# A minibinder against a Bacillales HAD family hydrolase

A tryptophan sits in a helix near the amino terminus of the target, a HAD family hydrolase from Bacillales. A 63-residue minibinder was varied against this protein in successive steps, each compared with the best version so far, the working design. Binding was never measured, and every structure and effect described here came from computational prediction.

Target sequence: MIKAIVFDFDGLIVDTESIWYDCYRETLSALNLEFPIEVFSRCIGTHDTEMRNYLKEVVGGEAQALQIVEAAARLHDDKILNVQERQGVRDYLEEAKQAGLMIGLASSSSRKWIDRFLDELGLRSYFQTIKTSEDVTNIKPDPELYLRAIESLGVEPSKAVAFEDSVNGAKAAKAAGLRCIIVPNRVTENLLFEAYDLRIRSMGDQPLAELIRQLNEAEGSPAG

Starting binder: EEYIYLRLWGGMDYLAVSEGDYEKLSPELQAKIDRFRELSDDPNSDPKEEHALYKQISKELGQ

Predicted structure:
Amino acid sequence: MIKAIVFDFDGLIVDTESIWYDCYRETLSALNLEFPIEVFSRCIGTHDTEMRNYLKEVVGGEAQALQIVEAAARLHDDKILNVQERQGVRDYLEEAKQAGLMIGLASSSSRKWIDRFLDELGLRSYFQTIKTSEDVTNIKPDPELYLRAIESLGVEPSKAVAFEDSVNGAKAAKAAGLRCIIVPNRVTENLLFEAYDLRIRSMGDQPLAELIRQLNEAEGSPAG
Amino acid sequence: EEYIYLRLWGGMDYLAVSEGDYEKLSPELQAKIDRFRELSDDPNSDPKEEHALYKQISKELGQ
């Protein structure tokens, strides 16, 4: 029986990844350069050099690539001021609370980043534990974040469900022994996900209880 | 005004320090920032060293 849910944050609670893509796209568009979403998607979960090397080639050198990164970051500061949670997130948190499920958060981002958005959105009180980069030695795809979260909640891995949007996040959750529901976003939907239990289009399409029922009926059947 | 941006690839946040403020930092903190940028530019770098250094810089900058 499932006793806990653990949410990722970036790309899952708030679609911060698509905002980064939009920032790079707009910055390059001002130079009459296109930035295909597939290029950004391939860089997710890779070392920064892949993105930087692409920019160097497209804009003609290191100095110009750095200027693009800096401009995109300034634009990102503006775009994140009034973000909303993804569709269905608040409903799932409320449903989980009503069902007496333990609720955790596991993020590769900093605590300051997480706290900022949870406070702005009024979502902090739902989470009994929040694990961030400061709490671990290794971030996703290493399982440490998820292991720390379920330890804090006092539940066995097999009785917890992770919600993830990314390949690395899904790998981390499965390596920690959790059940994993993936909810890809605009920039992750075309990536190859190899490890998960369920894939859904949106958290607004079905109640949480339906997903838990499907996980129980599948009883460990591997995805794919 | 020009900024130095540090980003840990695996997270969505970043650190920023203006070039003017960078010049005012202790030599030790400047060296940490310079080392982080080297690691970030090296695809063969140890992710654990990069992550640890990022956390130290973040704490010392108050960000």
């Amino acid at each position: 029986m499932i006793k806990a849910i653990v949410f990722d944050f970036d790309g899952l609670i708030v679609d911060t990844e698509s905002i980064w893509y939009d920032c790079y796209r707009e910055t390059l568009s001002a130079l009459n350069l296109e930035f295909p979403i597939e290029v950004f998607s391939r860089c997710i979960g890779t070392h920064d050099t892949e993105m930087r090397n692409y920019l160097k080639e497209v804009v003609g050198g290191e100095a110009q690539a750095l200027q693009i990164v800096e401009a995109a970051a300034r634009l990102h500061d503006d775009k994140i001021l009034n973000v909303q949670e993804r569709q269905g997130v608040r409903d799932y948190l409320e449903e989980a609370k009503q069902a007496g499920l333990m609720i955790g958060l596991a993020s590769s981002s900093s605590r300051k980043w997480i706290d900022r958005f949870l406070d702005e959105l009024g979502l902090r009180s739902y989470f009994q534990t929040i694990k961030t980069s400061e709490d671990v030695t290794n971030i996703k795809p290493d399982p440490e974040l998820y292991l720390r979260a379920i330890e804090s909640l006092g539940v066995e891995p097999s009785k917890a469900v992770a919600f993830e949007d990314s390949v690395n996040g899904a790998k981390a959750a499965k390596a920690a022994g959790l059940r994993c529901i993936i909810v890809p976003n605009r920039v992750t939907e075309n990536l190859l996900f190899e490890a998960y239990d369920l894939r859904i289009r949106s958290m607004g399409d079905q109640p949480l209880a339906e997903l838990i029922r499907q996980l129980n009926e599948a009883e460990g059947s591997p995805a794919g | 005004e020009e900024y130095i941006y540090l980003r840990l690839w695996g997270g969505m946040d970043y650190l920023a320090v203006s070039e003017g403020d960078y010049e005012k930092l202790s030599p030790e903190l400047q060296a940490k920032i310079d080392r982080f940028r080297e690691l970030s530019d090296d695809p063969n770098s140890d992710p654990k060293e990069e992550h640890a250094l990022y956390k130290q810089i973040s704490k010392e900058l108050g960000q």

The starting binder could not be placed reliably on the target. Below, residues belong to the binder unless assigned to the target.

## The two strands and their connecting loop

Carrying Tyr3Trp in its first strand, the binder was predicted to be about as strong as the starting design. Its position remained uncertain with either aromatic ring, and Tyr3 stayed.

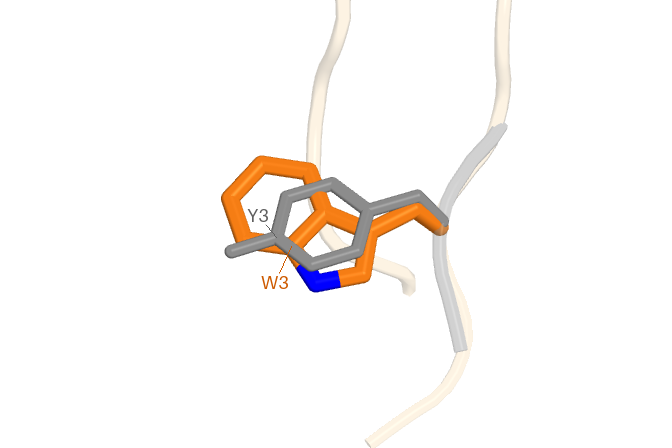
Close-up of Tyr3Trp, with the old side chain gray and the new one orange; target residues, blue in these views, are too distant to be drawn here. Only one of the repeated predictions is pictured each time, with dashes for its possible hydrogen bonds; the text counts only contacts that most of the models share.

Tyr14His, in the second strand, registered as a possible neutral swap for predicted affinity. The smaller, more polar ring did not settle the binder into a position either, and it was dropped.

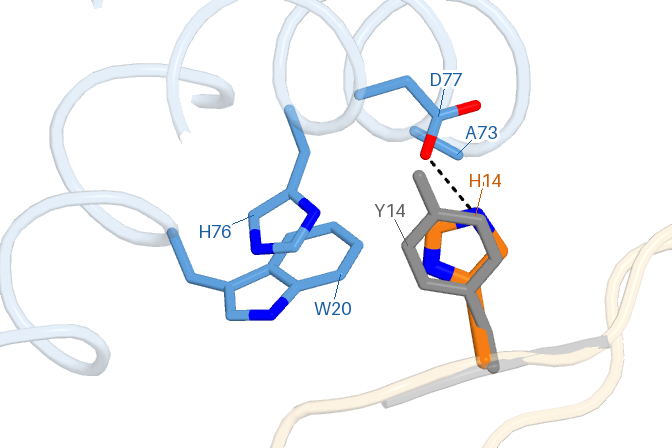
Tyr14His beside target Trp20, Ala73, His76 and Asp77.

With Asp13Glu, in the loop between the strands, the binder was expected to attach more firmly. It now adopted a defined position, in which Glu13 hydrogen-bonded to target Ser110, including its backbone, and lay against that serine and target Trp113. The charge was unchanged, so the extra methylene probably gave the carboxylate the reach it needed. This variant became the working design.

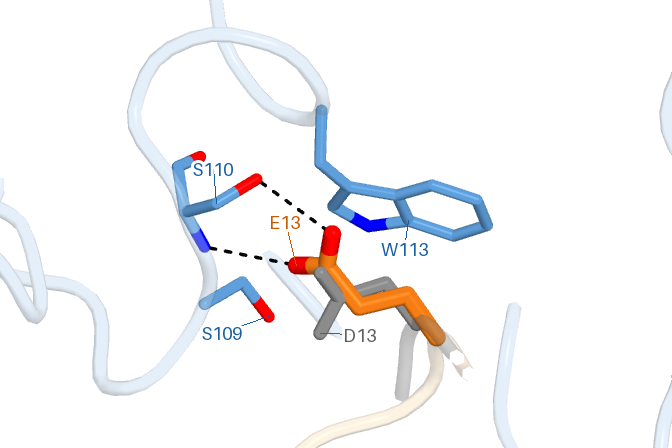
Asp13Glu with target Ser109, Ser110 and Trp113.

## The helices and neighboring strand positions

Leu39Ile in the second helix and His51Asn in the third together made predicted binding much weaker. Leu39 had only grazed target His47, whereas His51 had rested against target Ser133, Val136 and Ile139 and hydrogen-bonded to the backbone of target Thr137. The variant had no dependable placement. Shrinking residue 51 was a plausible cause, but the swaps were not separated, and both were discarded.

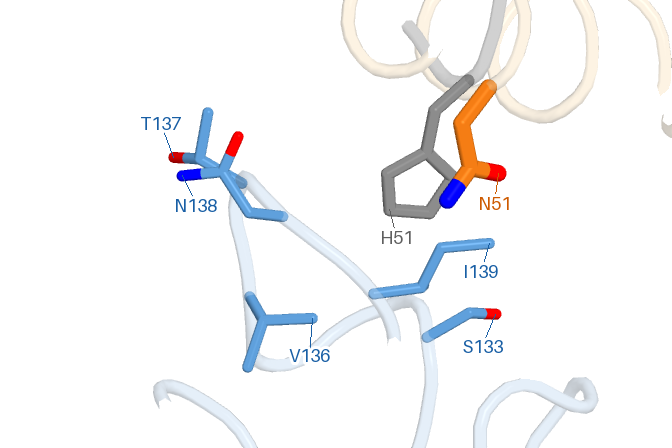
His51Asn, overlaid on the earlier design's pose, with target Ser133, Val136, Thr137 and Ile139.

Carrying the loop swaps Glu13Asp and Asp42Glu, the binder was probably weaker, according to the prediction. Asp42 had been marginal to target His47, while Glu13 had held target Ser110. The return of an uncertain position fitted a need for the longer acid at 13, although Asp42Glu could have contributed. Neither was kept.

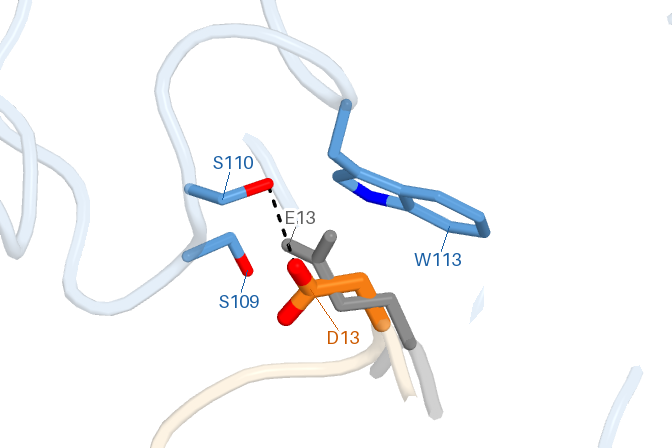
Glu13Asp with target Ser109, Ser110 and Trp113.

The combination of Arg7Leu, Tyr14Phe and His51Phe signaled a possible loss of computed affinity. Arg7, in the first strand, had formed a salt bridge with target Asp48 and leaned on target Trp20. Tyr14 had touched target Trp20 and Ala73 and hydrogen-bonded to target Asp77. All three replacements removed polar groups, and the binder could no longer be placed with confidence. The set was rejected, with no single swap identifiable as the cause.

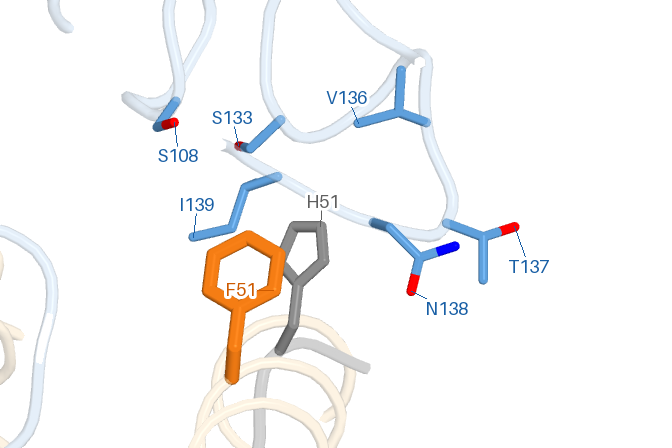
His51Phe with target Ser133, Val136, Thr137 and Ile139.

With Arg7Gln and the second-helix swap Asp41Glu, the binder was expected to attach less firmly. Asp41 had only brushed target His47, Thr49 and Arg52. Neutral glutamine could not reproduce the salt bridge to target Asp48, which may explain why the placement again became unreliable, though its effect was not isolated. The working design stood.

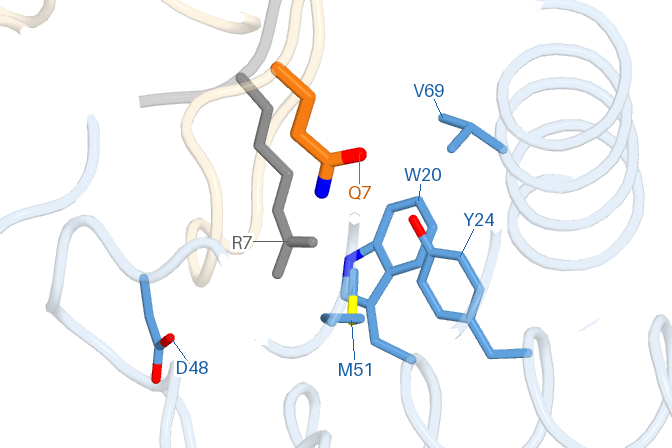
Arg7Gln with target Trp20, Tyr24, Asp48, Met51 and Val69.

His51Leu on its own made predicted binding stronger. Leucine gave up the histidine's hydrogen bond and its contacts with target Ser133 and Val136, and settled against target Thr137 and Ile139. One helical turn away, Lys55 gained a hydrogen bond to the backbone of target Ser133. An aliphatic side chain apparently suited this partly nonpolar patch, and Leu51 was carried forward.

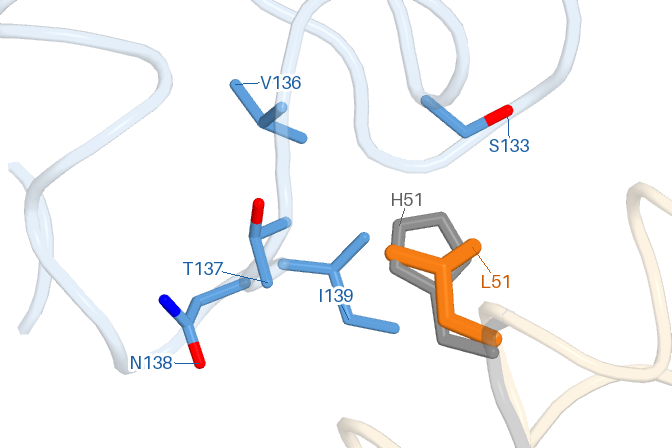
His51Leu with target Ser133, Val136, Thr137 and Ile139.

## The surface around target Trp20

Carrying Tyr14Met, the binder was modeled as probably weaker than the working design. Methionine still met target Trp20 but lost the contact with target Ala73 and, lacking a hydroxyl, the hydrogen bond to target Asp77. Glu13 also stopped nestling against target Ser110. These losses plausibly accounted for the result in this background, and Tyr14 stayed.

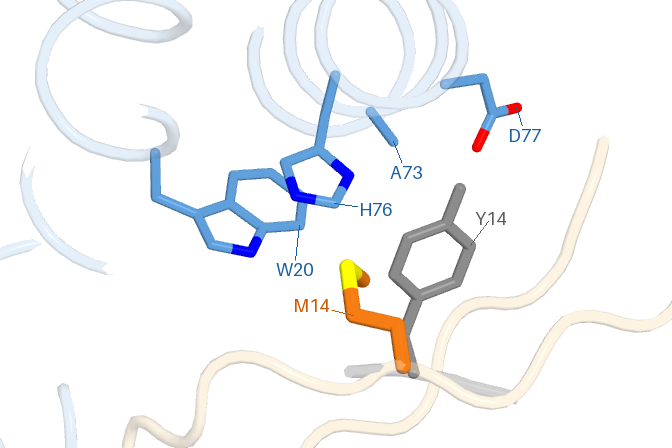
Tyr14Met with target Trp20, Ala73, His76 and Asp77.

Met12Ala, in the loop between the strands, pointed to a possible drop in predicted affinity. Met12 had spanned target Asp10, Thr16, Glu17 and Trp20. Alanine reached only the first two, although its backbone still hydrogen-bonded to target Trp20. Elsewhere, new hydrogen bonds to target His47 and Lys112 came with lost contacts at target Ala73 and Thr137. A methyl group seemed too small for this space, and Met12 was retained.

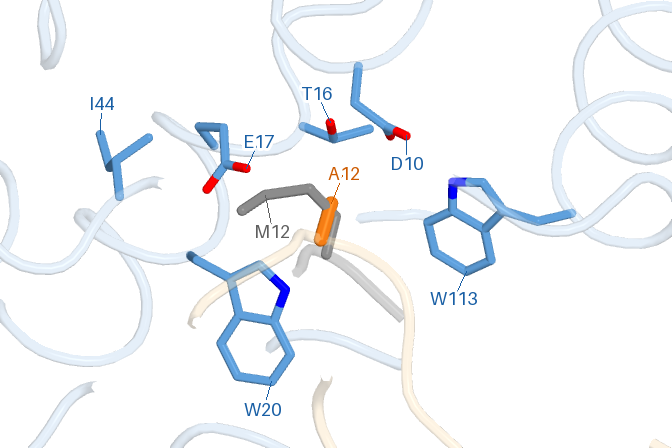
Met12Ala with target Asp10, Thr16, Glu17 and Trp20.

## The amino terminus and the helical face

With Glu2Met, Tyr5His and Glu19Tyr together, the binder was expected to attach more firmly. Glu2, near the chain's start, had been at the fringe of target Glu70, whereas Met2 lay against target Leu66. In the first strand, Tyr5 had rested on target Glu70 and Ala73, and His5 instead hydrogen-bonded to that glutamate. Tyr3 gained contact with it too, while Tyr14 lost target Ala73. Position 19, in the first helix, had no lasting contact in either form.

Removing an acid near target Glu70 and supplying a hydrogen-bond partner may both have helped, but the credit could not be divided. All three swaps entered the working design.

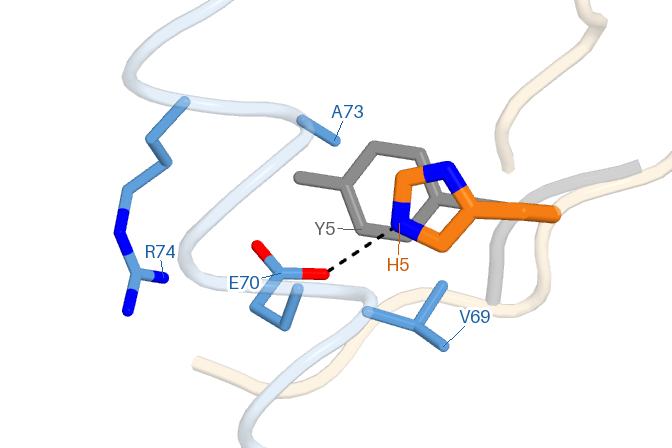
Tyr5His with target Val69, Glu70, Ala73 and Arg74.

Met12Val, Ser40Tyr and Lys55Val jointly made predicted binding much weaker. Ser40, in the second helix, had hydrogen-bonded through its backbone to target His47. Lys55 had bonded to the backbones of target Ser133 and Val136 and lain against target Glu134. Short, branched valines probably could not match the reach of methionine or lysine, though no single cause was established. The binder lost its defined position, and the swaps were dropped.

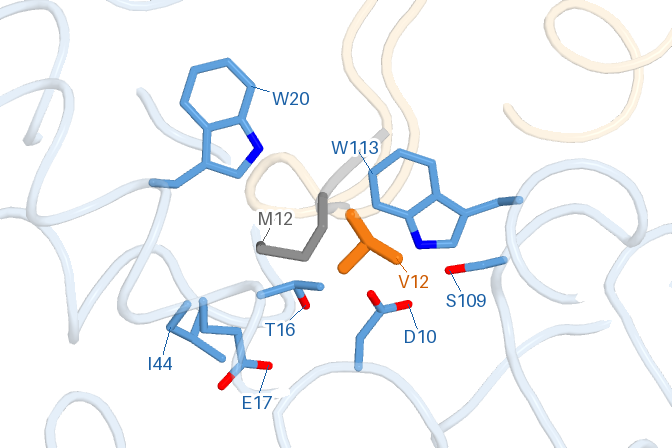
Met12Val, overlaid on the earlier design's pose, with target Asp10, Thr16, Glu17 and Trp20.

Carrying Leu51Glu, the binder was predicted to be far weaker. Leucine's contacts with target Thr137 and Ile139 gave way to an uncertain placement of the whole binder. Setting a carboxylate against this patch was likely costly, because it would have to shed water with little compensation. Leu51 stayed.

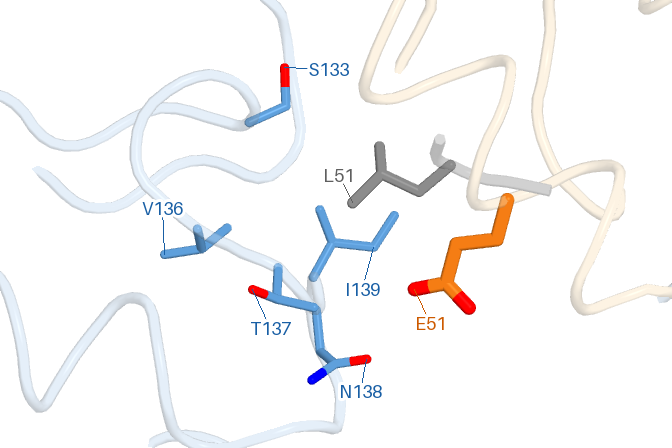
Leu51Glu with target Ser133, Val136, Thr137 and Ile139.

## The central loop and its flanks

Met12His registered as a possible large loss of computed affinity. Histidine kept contact with target Asp10, Thr16 and Glu17, added a hydrogen bond to the glutamate and reached target Trp113, while Tyr14 regained target Ala73. However, it no longer lay against target Trp20, although the backbone hydrogen bond survived. As with alanine, the result suggested that nonpolar contact with this tryptophan mattered. The swap was rejected.

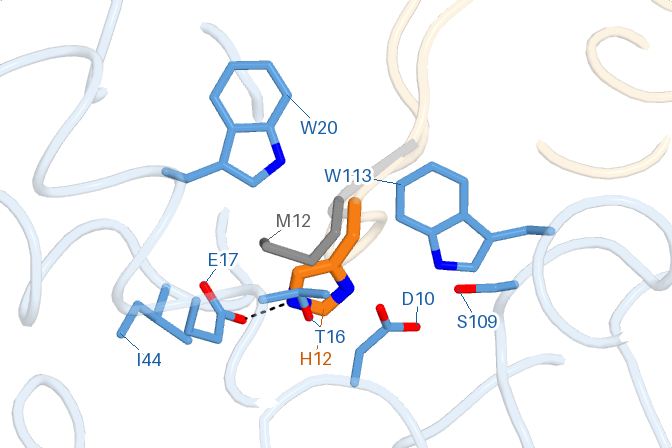
Met12His with target Asp10, Thr16, Glu17, Trp20 and Trp113.

With Tyr14Val, the binder was expected to attach far less firmly. Valine touched target Trp20 but could not hydrogen-bond to target Asp77. Tyr3 lost target Glu70 and Arg7 lost target Trp20, while His5 gained target Ala73 and Trp9 gained target Gly45. Methionine had lost the same hydrogen bond at a smaller cost, so valine's short, branched shape may have added to the penalty. Tyr14 was kept.

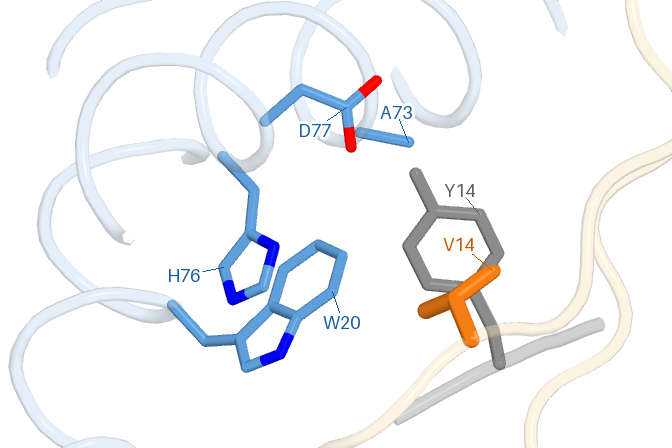
Tyr14Val with target Trp20, Ala73, His76 and Asp77.

Gly10Ala, in the same loop as Met12, made predicted binding much weaker. Gly10 had formed a backbone-to-backbone hydrogen bond with target Thr46, and the alanine variant had no trustworthy placement. The added methyl may have crowded this close approach or disfavored a turn that glycine adopts easily. Gly10 remained.

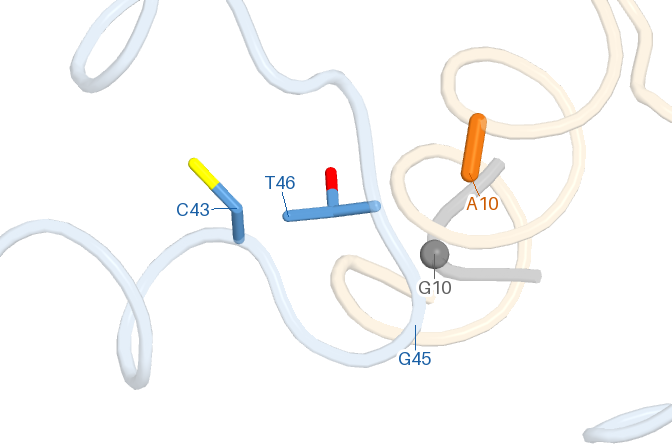
Gly10Ala, overlaid on the earlier design's pose, with target Cys43, Gly45 and Thr46.

Carrying Met12Ser and Ser40Leu, the binder was modeled as probably much weaker. Leu40 preserved the backbone hydrogen bond to target His47. Ser12 hydrogen-bonded to target Thr16 and Glu17, and a few contacts appeared elsewhere, but its side chain did not reach target Trp20. This matched the pattern of alanine and histidine, although Leu40 could have shared the blame. Both swaps were discarded.

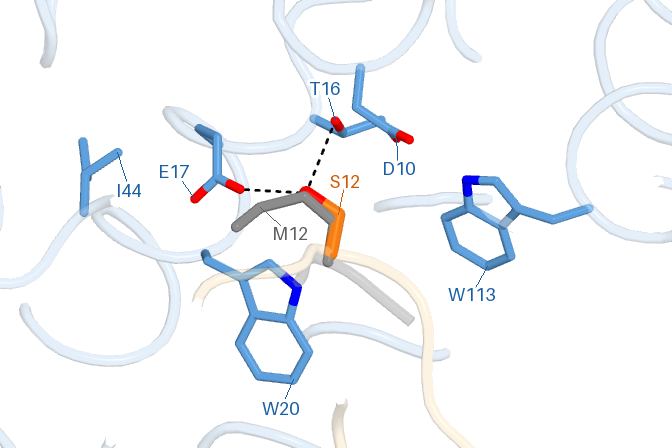
Met12Ser with target Asp10, Thr16, Glu17 and Trp20.

Tyr14Met paired with Glu50His, in the third helix, signaled a possible gain in predicted affinity. Met14 again kept target Trp20 and gave up the hydrogen bond to target Asp77. Glu50 had only skimmed target His47, and His50 had no persistent contact. Arg7 moved off target Trp20 and picked up a salt bridge with target Asp48, while His5 gained target Val69.

Tyr14Met alone had been unfavorable in an earlier background, so the gain may have depended on His50 or on the three swaps adopted since. The contacts did not settle which. Both swaps were kept.

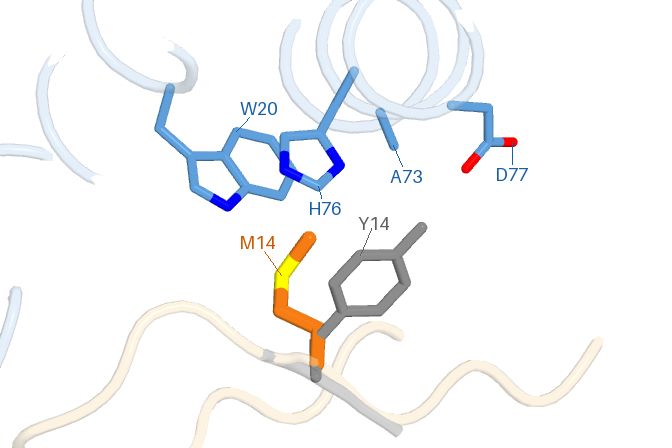
Tyr14Met with target Trp20, Ala73, His76 and Asp77.

## The resulting interface

The best design overall carried Glu2Met, Tyr5His, Asp13Glu, Tyr14Met, Glu19Tyr, Glu50His and His51Leu. It was predicted to bind far better than the starting binder, with a confidently modeled interface.

Final binder: EMYIHLRLWGGMEMLAVSYGDYEKLSPELQAKIDRFRELSDDPNSDPKEHLALYKQISKELGQ

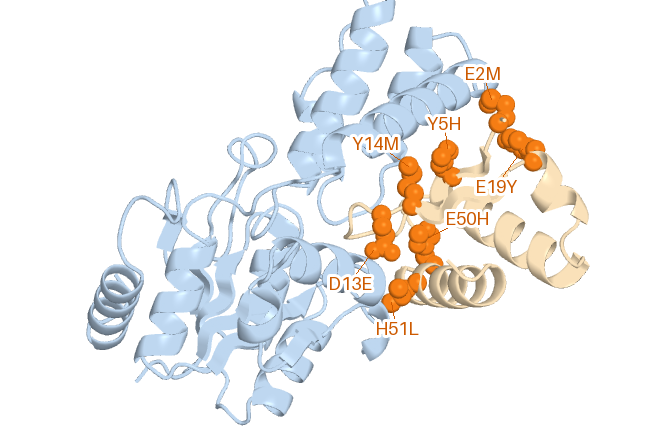
The final complex, with the target pale blue, the binder pale orange and side chains that differ from the start as orange spheres.

The predictions favored a central loop with glycine at 10 beside target Thr46, methionine at 12 against target Trp20, and glutamate at 13 reaching target Ser110 and Trp113. Position 14 did best with a large side chain against target Trp20, either tyrosine or methionine depending on the background. The third helix favored leucine at 51 against target Thr137 and Ile139.

Supporting contacts, never tested singly, came from nonpolar Met2 at target Leu66, hydrogen-bonding His5 at target Glu70, and Lys55 reaching the backbones of target Ser133 and Val136. Salt bridges joined Arg7 to target Asp48 and Asp41 to target Arg52.

The predictions argued against alanine at 10, small or polar residues at 12, aspartate at 13, valine at 14 and glutamate at 51. At position 12, they favored preserving the nonpolar contact with target Trp20 over adding hydrogen bonds.